# Reading the interface of a minibinder for DsrE

The starting design is a 94-residue minibinder that rests several strands and nearby loops against the sulfur reduction protein DsrE from Pseudomonadota.

Target sequence, which may be one domain of the protein: MRLGIVITDEAFAAHASGLLDAAIARGWKVQCFLTDTGVNLLADAGFLERARAHPDTVTVCEHSVEHHAAGRFGREGLAGPVVFGGQYQNAQLAHLCDQVLVF

Starting binder: GVEASKTLKIGDLEATLEVDKDRNATATVKADGQEFTATFKLPDSIPIAAIAKAKPAPAADGIAAIFDGDDFAVFLLRDPDDPTKLLPVIFEDQ

A model of the two together, with the target as the first chain:
């Protein structure tokens, strides 16, 4: 199974972390896309640890970082653990994943 | 009435999934003297009888309980907007 997780709201850090853990434990392929205020999950230490442990699993919307992160982080501090993208990467997630959850 | 039911118990946590003949599903999680619920319509692709054969699976942060079937799983997520509610999510693996 390939699971897509789109996080649009910063309130869902626990859900994103738990779904990543559950998907990985089941051997599923998982892709997580952060957009709107969901980009602020990268400021959650627990979520960021998971992104670092599983490189290329988390993609973040560049436009949303510029608009919603208030300068708290940018491309340089996160280039290793996360992929920076936009609507094309979100569309690819919707196309490639067997199931997509949006929070 | 209830057509199929499965309850799992892990320590003090008890989670029950019940489905009637019309595919109306009720999920209940009881923990620490509190009860959390959700209702949903069981997808037509999942046989009602398969609910009774579901097995428990390890939960994670933000996930109160998981019921695993042969080719499906029901995740009961905690609702961040309402602490008395669950968000049911159904996965179909094949």

Binder A60, I63 and F75 cover a helical patch of the target that includes G18, L19 and A22. Target R26 meets binder I66 and F75 and forms a salt bridge with binder D68. Binder L77, V89 and F91 reach the target's strands, while binder P80 lies against target F12 and H15.

Every verdict on binding here comes from a predicted interface, so structures and outcomes alike are computed, not measured.

## Round 1

Q: How does the binder respond to the loop replacement I63F?

A: It is predicted to bind more weakly than the starting design. Both side chains touch target G18 and L19, so the ring gains no new partner. It may fit this helix surface less well than the smaller, branched isoleucine.

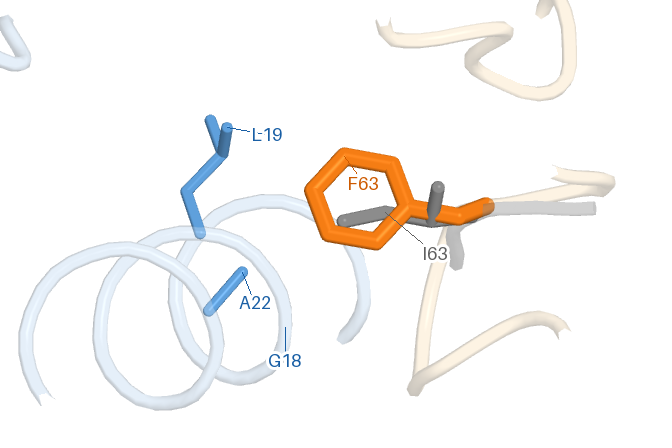
Binder I63F, with the old side chain in gray, the new one in orange, and target G18, L19 and A22 in blue. The close-ups each come from a single predicted structure, whose polar contacts are dashed; only those that persist from model to model count as bonds in the text.

## Round 2

Q: What do D68V and F75I do together?

A: Predicted binding is much weaker, and the variant cannot be placed reliably. Originally, binder D68 pairs with target R26, and binder F75, on the next strand, contacts target L19, A22, R26 and W28. The charge and the ring disappear together, so their effects cannot be separated.

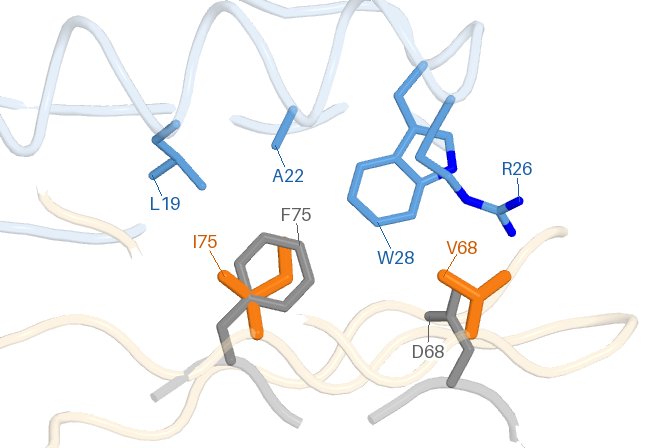
Binder F75I and D68V with target L19, A22, R26 and W28.

## Round 3

Q: What follows from G62H in a loop plus I66Y on a strand?

A: This pair is predicted to bind far more weakly. Binder G62 only grazes target A14 and H15, while binder I66 leans on target R26. Added bulk at either site could disturb the fit, but there is no dependable pose to show it.

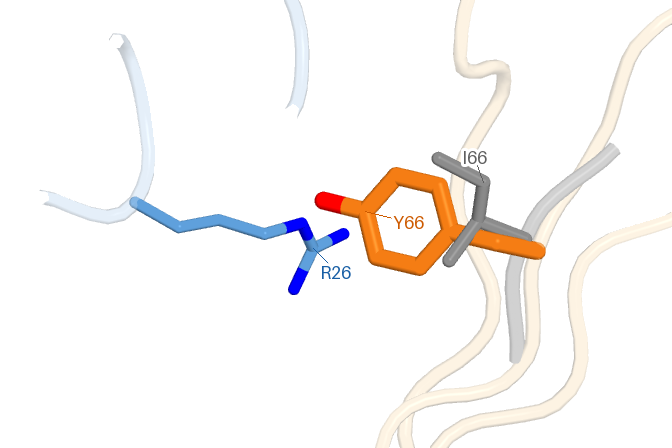
Binder I66Y near target R26, with the variant laid onto the earlier design's pose.

## Round 4

Q: How does the strand replacement F75E fare?

A: Much weaker binding is predicted, with the binder's placement left uncertain. Phenylalanine sits among target L19, A22, R26 and W28. Although glutamate could in principle pair with the arginine, burying a charge in these largely nonpolar surroundings is probably costly.

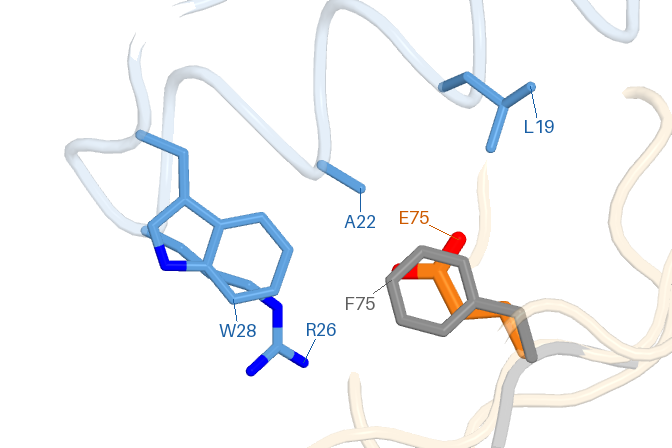
Binder F75E with target L19, A22, R26 and W28.

## Round 5

Q: What happens with the adjacent loop replacements D61A and G62Y?

A: The design is predicted to bind much more weakly. Binder D61 skims target A14 and G18, and binder G62 skims target A14 and H15; the new contacts are unresolved. The loop may need glycine's small size or backbone freedom, though neither replacement is isolated.

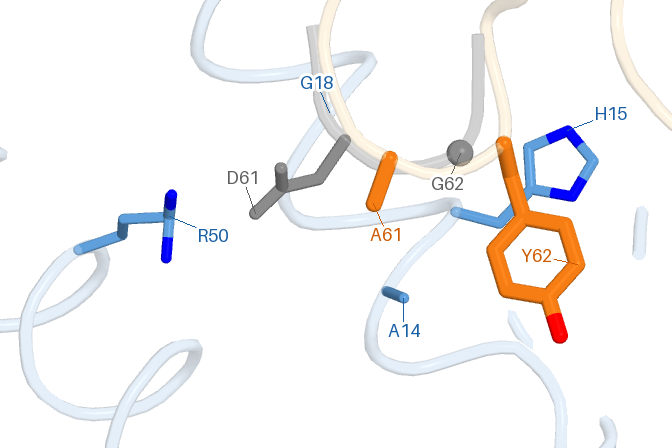
Binder D61A and G62Y with target A14, H15, G18 and R50.

## Round 6

Q: What is the effect of F75S?

A: Modelled binding falls sharply, and no trustworthy pose emerges. Small, polar serine is unlikely to cover target L19, A22, R26 and W28 as the ring does. Since serine is neutral, charge alone cannot explain this position's sensitivity.

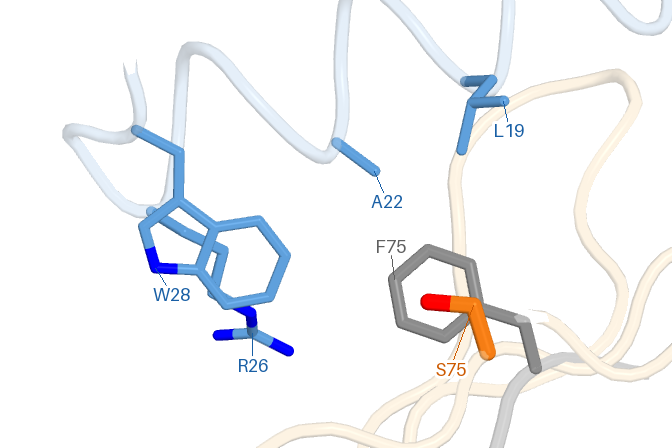
Binder F75S beside target L19, A22, R26 and W28.

## Round 7

Q: And what of F75Y?

A: It too is predicted to bind far more weakly. Tyrosine keeps the ring that meets target L19, A22, R26 and W28 and adds only a hydroxyl, yet the complex becomes uncertain. That hydroxyl may lack room or a hydrogen-bond partner.

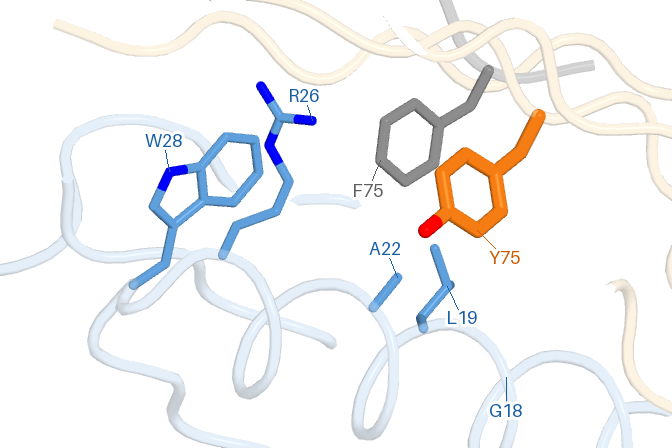
Binder F75Y with target G18, L19, A22, R26 and W28.

## Round 8

Q: How does L77H, on the same strand, change things?

A: Expected binding is far weaker. Leucine makes a nonpolar contact with target F103, whereas histidine cannot be located with confidence. Its polar ring is plausibly a poor substitute against this hydrophobic surface.

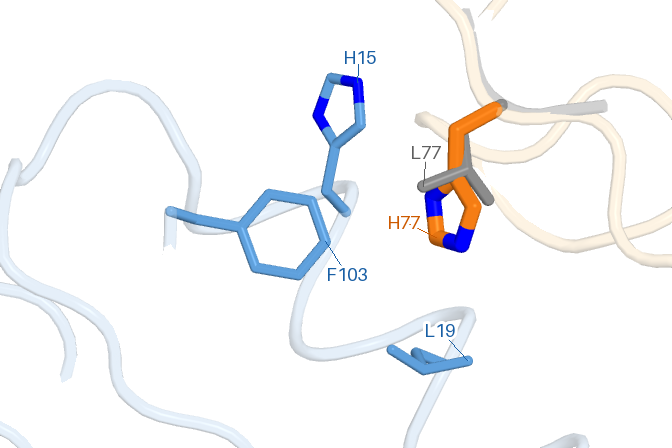
Binder L77H with target H15, L19 and F103.

## Round 9

Q: What comes of combining D61H with I66Y?

A: The combination is predicted to bind more weakly. It alters a light loop contact with target A14 and G18 and a strand contact with target R26. Without a reliable pose, the contacts cannot say which replacement matters.

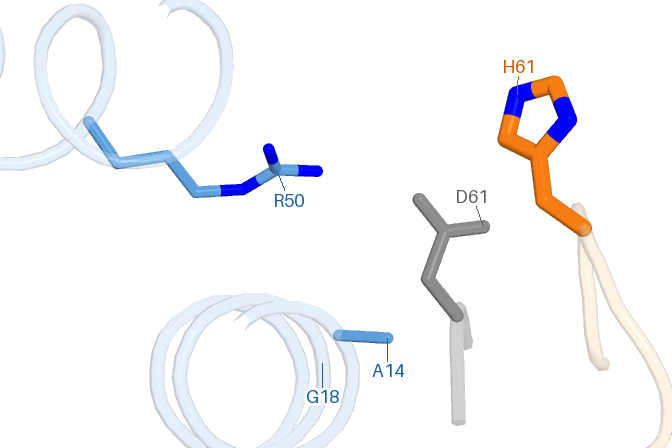
Binder D61H near target A14, G18 and R50, with the variant overlaid on the earlier design's pose.

## Round 10

Q: What does the charge reversal D68R do?

A: The prediction is for much weaker binding. Aspartate forms a salt bridge with target R26, and the replacement would bring two positive charges together. Repulsion is a reasonable inference, although the variant's position is unsettled.

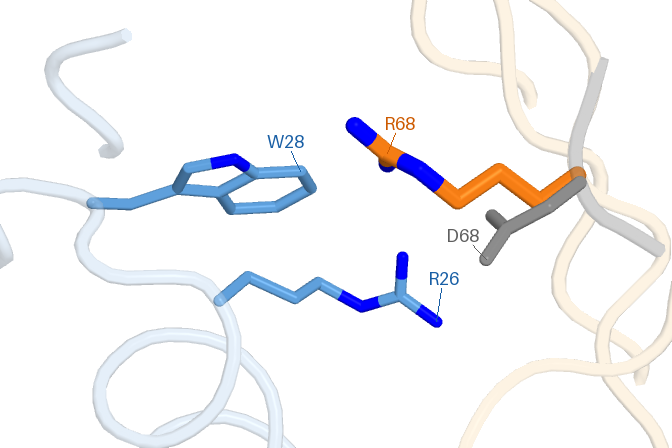
Binder D68R near target R26 and W28, with the variant superimposed on the earlier design's pose.

## Round 11

Q: How does I66D compare with the best design so far?

A: It is predicted to bind more weakly, so the starting design stays. Isoleucine's packing against target R26 gives way to a salt bridge with the same residue. The new pairing may not repay the lost nonpolar contact and the cost of stripping water from the charges.

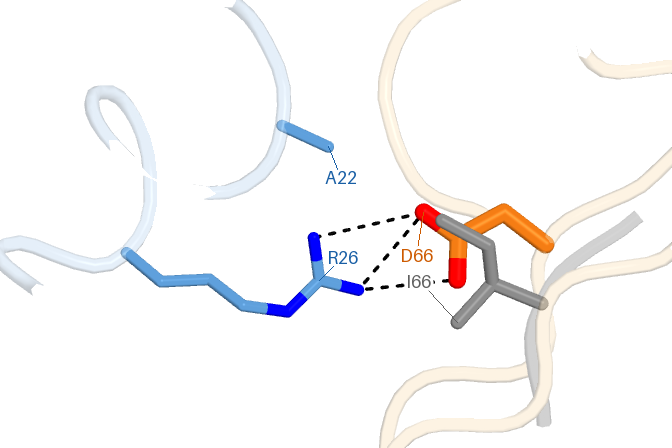
Binder I66D with target A22 and R26.

## Round 12

Q: What is the effect of the loop replacement D61P?

A: The variant is predicted to bind more tightly and becomes the best design so far. Where aspartate hardly reaches target A14 and G18, proline settles against both. Its compact nonpolar ring probably suits these small helix residues, and its restricted backbone may steady the loop.

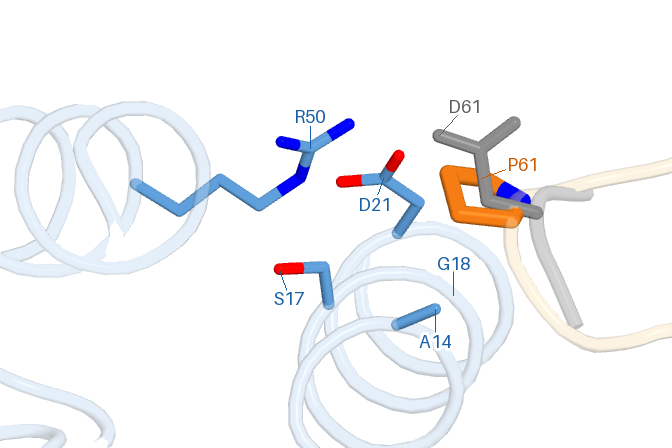
Binder D61P with target A14, S17, G18, D21 and R50.

## Round 13

Q: Starting from the D61P design, what do A59D and P61A do?

A: Predicted binding weakens, so P61 is retained. Binder position 59 has no lasting target contact in either form. Binder A61 still touches target A14 and makes a backbone-to-backbone hydrogen bond with target G18. Losing proline's packing or rigidity may matter, but an indirect effect of A59D is also possible.

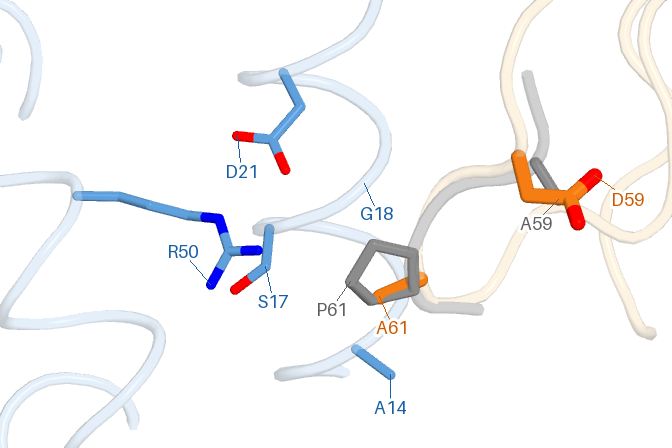
Binder P61A and A59D with target A14, S17, G18, D21 and R50.

## Round 14

Q: How does the strand replacement F91Y fare?

A: It is predicted to bind much more weakly, with no convincing pose. In the best design so far, binder F91 nestles among target M1, L3, W28, Q99 and L101. This mostly hydrophobic pocket may not accommodate the hydroxyl's extra length or polarity.

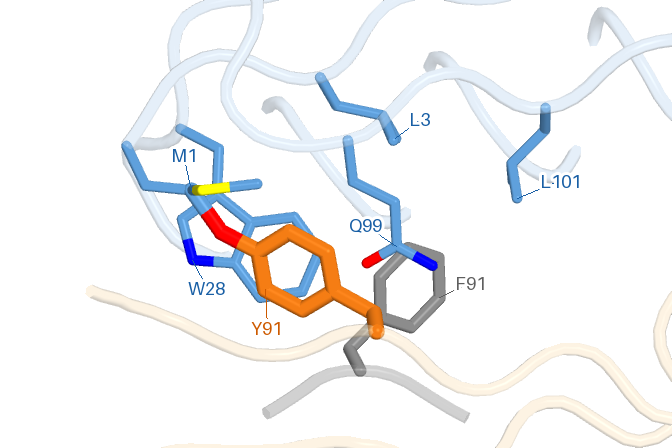
Binder F91Y with target M1, L3, W28, Q99 and L101.

## Round 15

Q: What happens with R78H?

A: Tighter binding is predicted, and H78 is carried forward with P61. This strand position makes a backbone hydrogen bond to target H15 both before and after, so the contacts do not explain the gain.

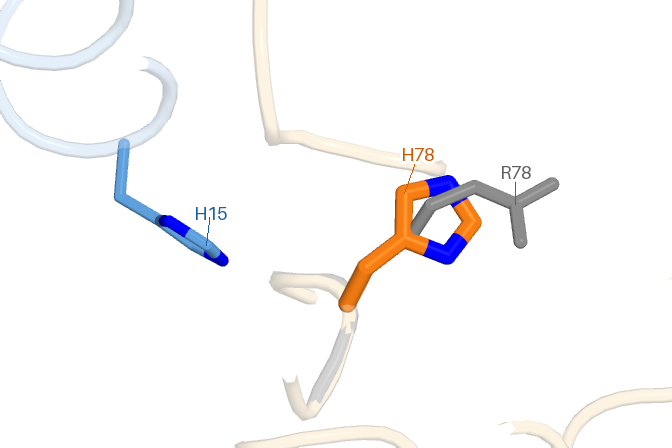
Binder R78H with target H15.

## Round 16

Q: What follows from the strand replacements L77S and I90N?

A: Together they are predicted to bind far more weakly. Binder L77 now lies against target H15 and F103, and binder I90 makes a backbone hydrogen bond to target Q99. The variant has no reliable placement. Lost hydrophobic contact or less stable strands could be responsible, and neither replacement can be singled out.

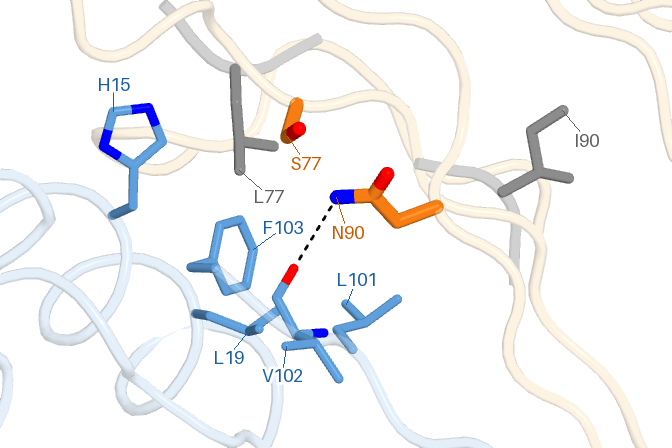
Binder L77S and I90N with target H15, L19, L101, V102 and F103.

## Round 17

Q: How does D68W compare?

A: Predicted binding is essentially unchanged, and D68 stays. Tryptophan trades the salt bridge for packing against target R26 and W28, while binder F75 loses touch with that arginine. The gains and losses may cancel, which suggests the salt bridge is replaceable.

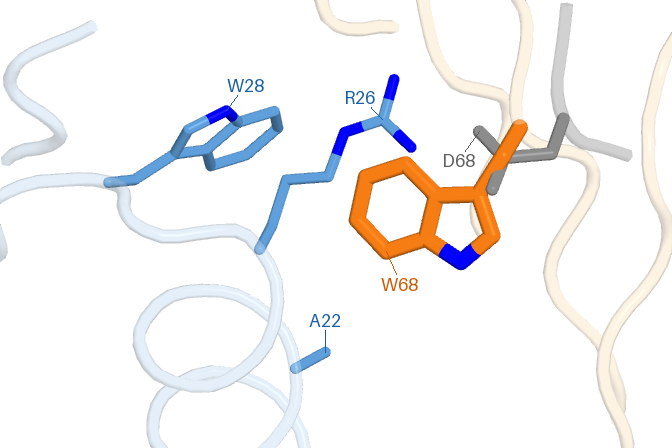
Binder D68W with target A22, R26 and W28.

## Round 18

Q: What does I63R do?

A: Computed binding drops steeply, and the pose becomes doubtful. Isoleucine covers target G18 and L19, which offer no countercharge. A long, charged arginine probably matches neither the space nor the chemistry.

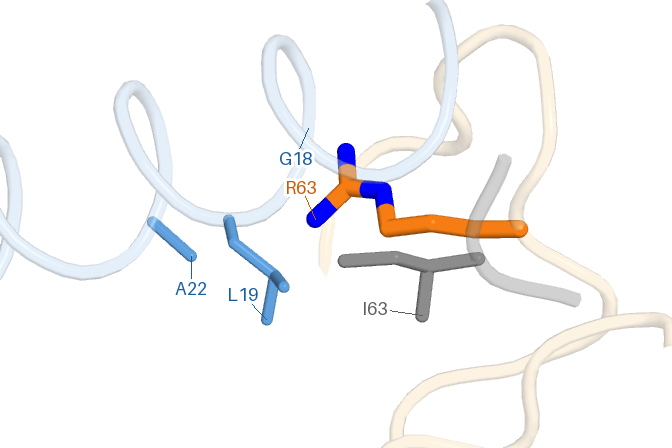
Binder I63R with target G18, L19 and A22.

## Round 19

Q: What comes of pairing A60Y with F91L?

A: The pair is predicted to bind more tightly, and both replacements are kept. In the loop, alanine touches only target G18, whereas tyrosine also spreads over D21 and A22. Binder L91 keeps the contacts with target M1, L3, W28 and L101 but gives up Q99.

Elsewhere, binder L87 gains contact with target F12, binder V89 reaches target F103, and binder E92 adds a backbone hydrogen bond to target Q99. Tyrosine may help by covering more helix, and leucine by letting its strand settle closer, but neither is tested alone.

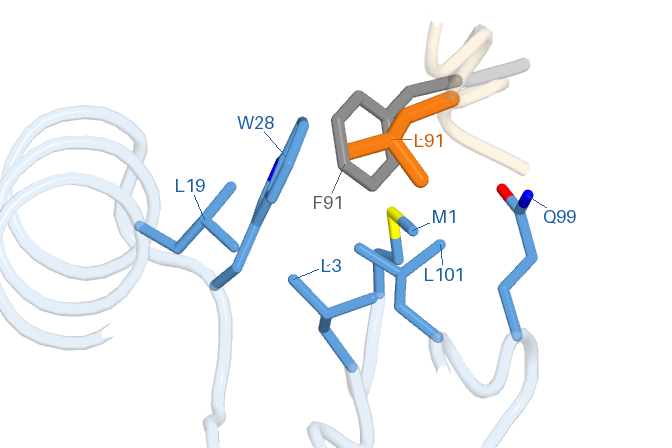
Binder F91L with target M1, L3, L19, W28, Q99 and L101.

## The resulting design

The overall best design carries A60Y, D61P, R78H and F91L. It is predicted to bind much more tightly than the starting design, and its interface is modelled with confidence.

Final binder: GVEASKTLKIGDLEATLEVDKDRNATATVKADGQEFTATFKLPDSIPIAAIAKAKPAPAYPGIAAIFDGDDFAVFLLHDPDDPTKLLPVILEDQ

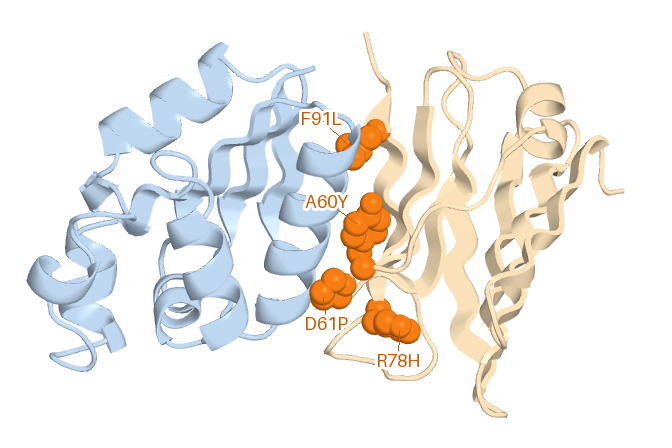
The whole final complex, with the target in pale blue, the binder in pale orange, and side chains that differ from the start as orange spheres.

## What this target wants from a binder

Along the target helix from A14 to R26, the predictions favor close, largely nonpolar coverage: proline at binder position 61, isoleucine at 63 and phenylalanine at 75. Tyrosine at binder 60 extends that coverage, though its benefit appears only in combination with F91L. Opposite target R26, binder 68 does about equally well with aspartate's salt bridge or tryptophan's packing.

Against the target's strands, the predictions favor hydrophobic side chains at binder 77, 89 and 91, here leucine, valine and leucine. Backbone hydrogen bonds link binder 90 and 92 to target Q99, and binder 78 to target H15. Histidine is preferred to arginine at 78 for reasons that remain unclear.

The predictions disfavor glutamate or serine at binder 75, histidine at 77, phenylalanine or arginine at 63, aspartate at 66 and arginine at 68. Even tyrosine, just one hydroxyl beyond phenylalanine, fares badly at 75 and 91. Bulky replacements for binder G62 also look risky, although they appear only alongside other changes.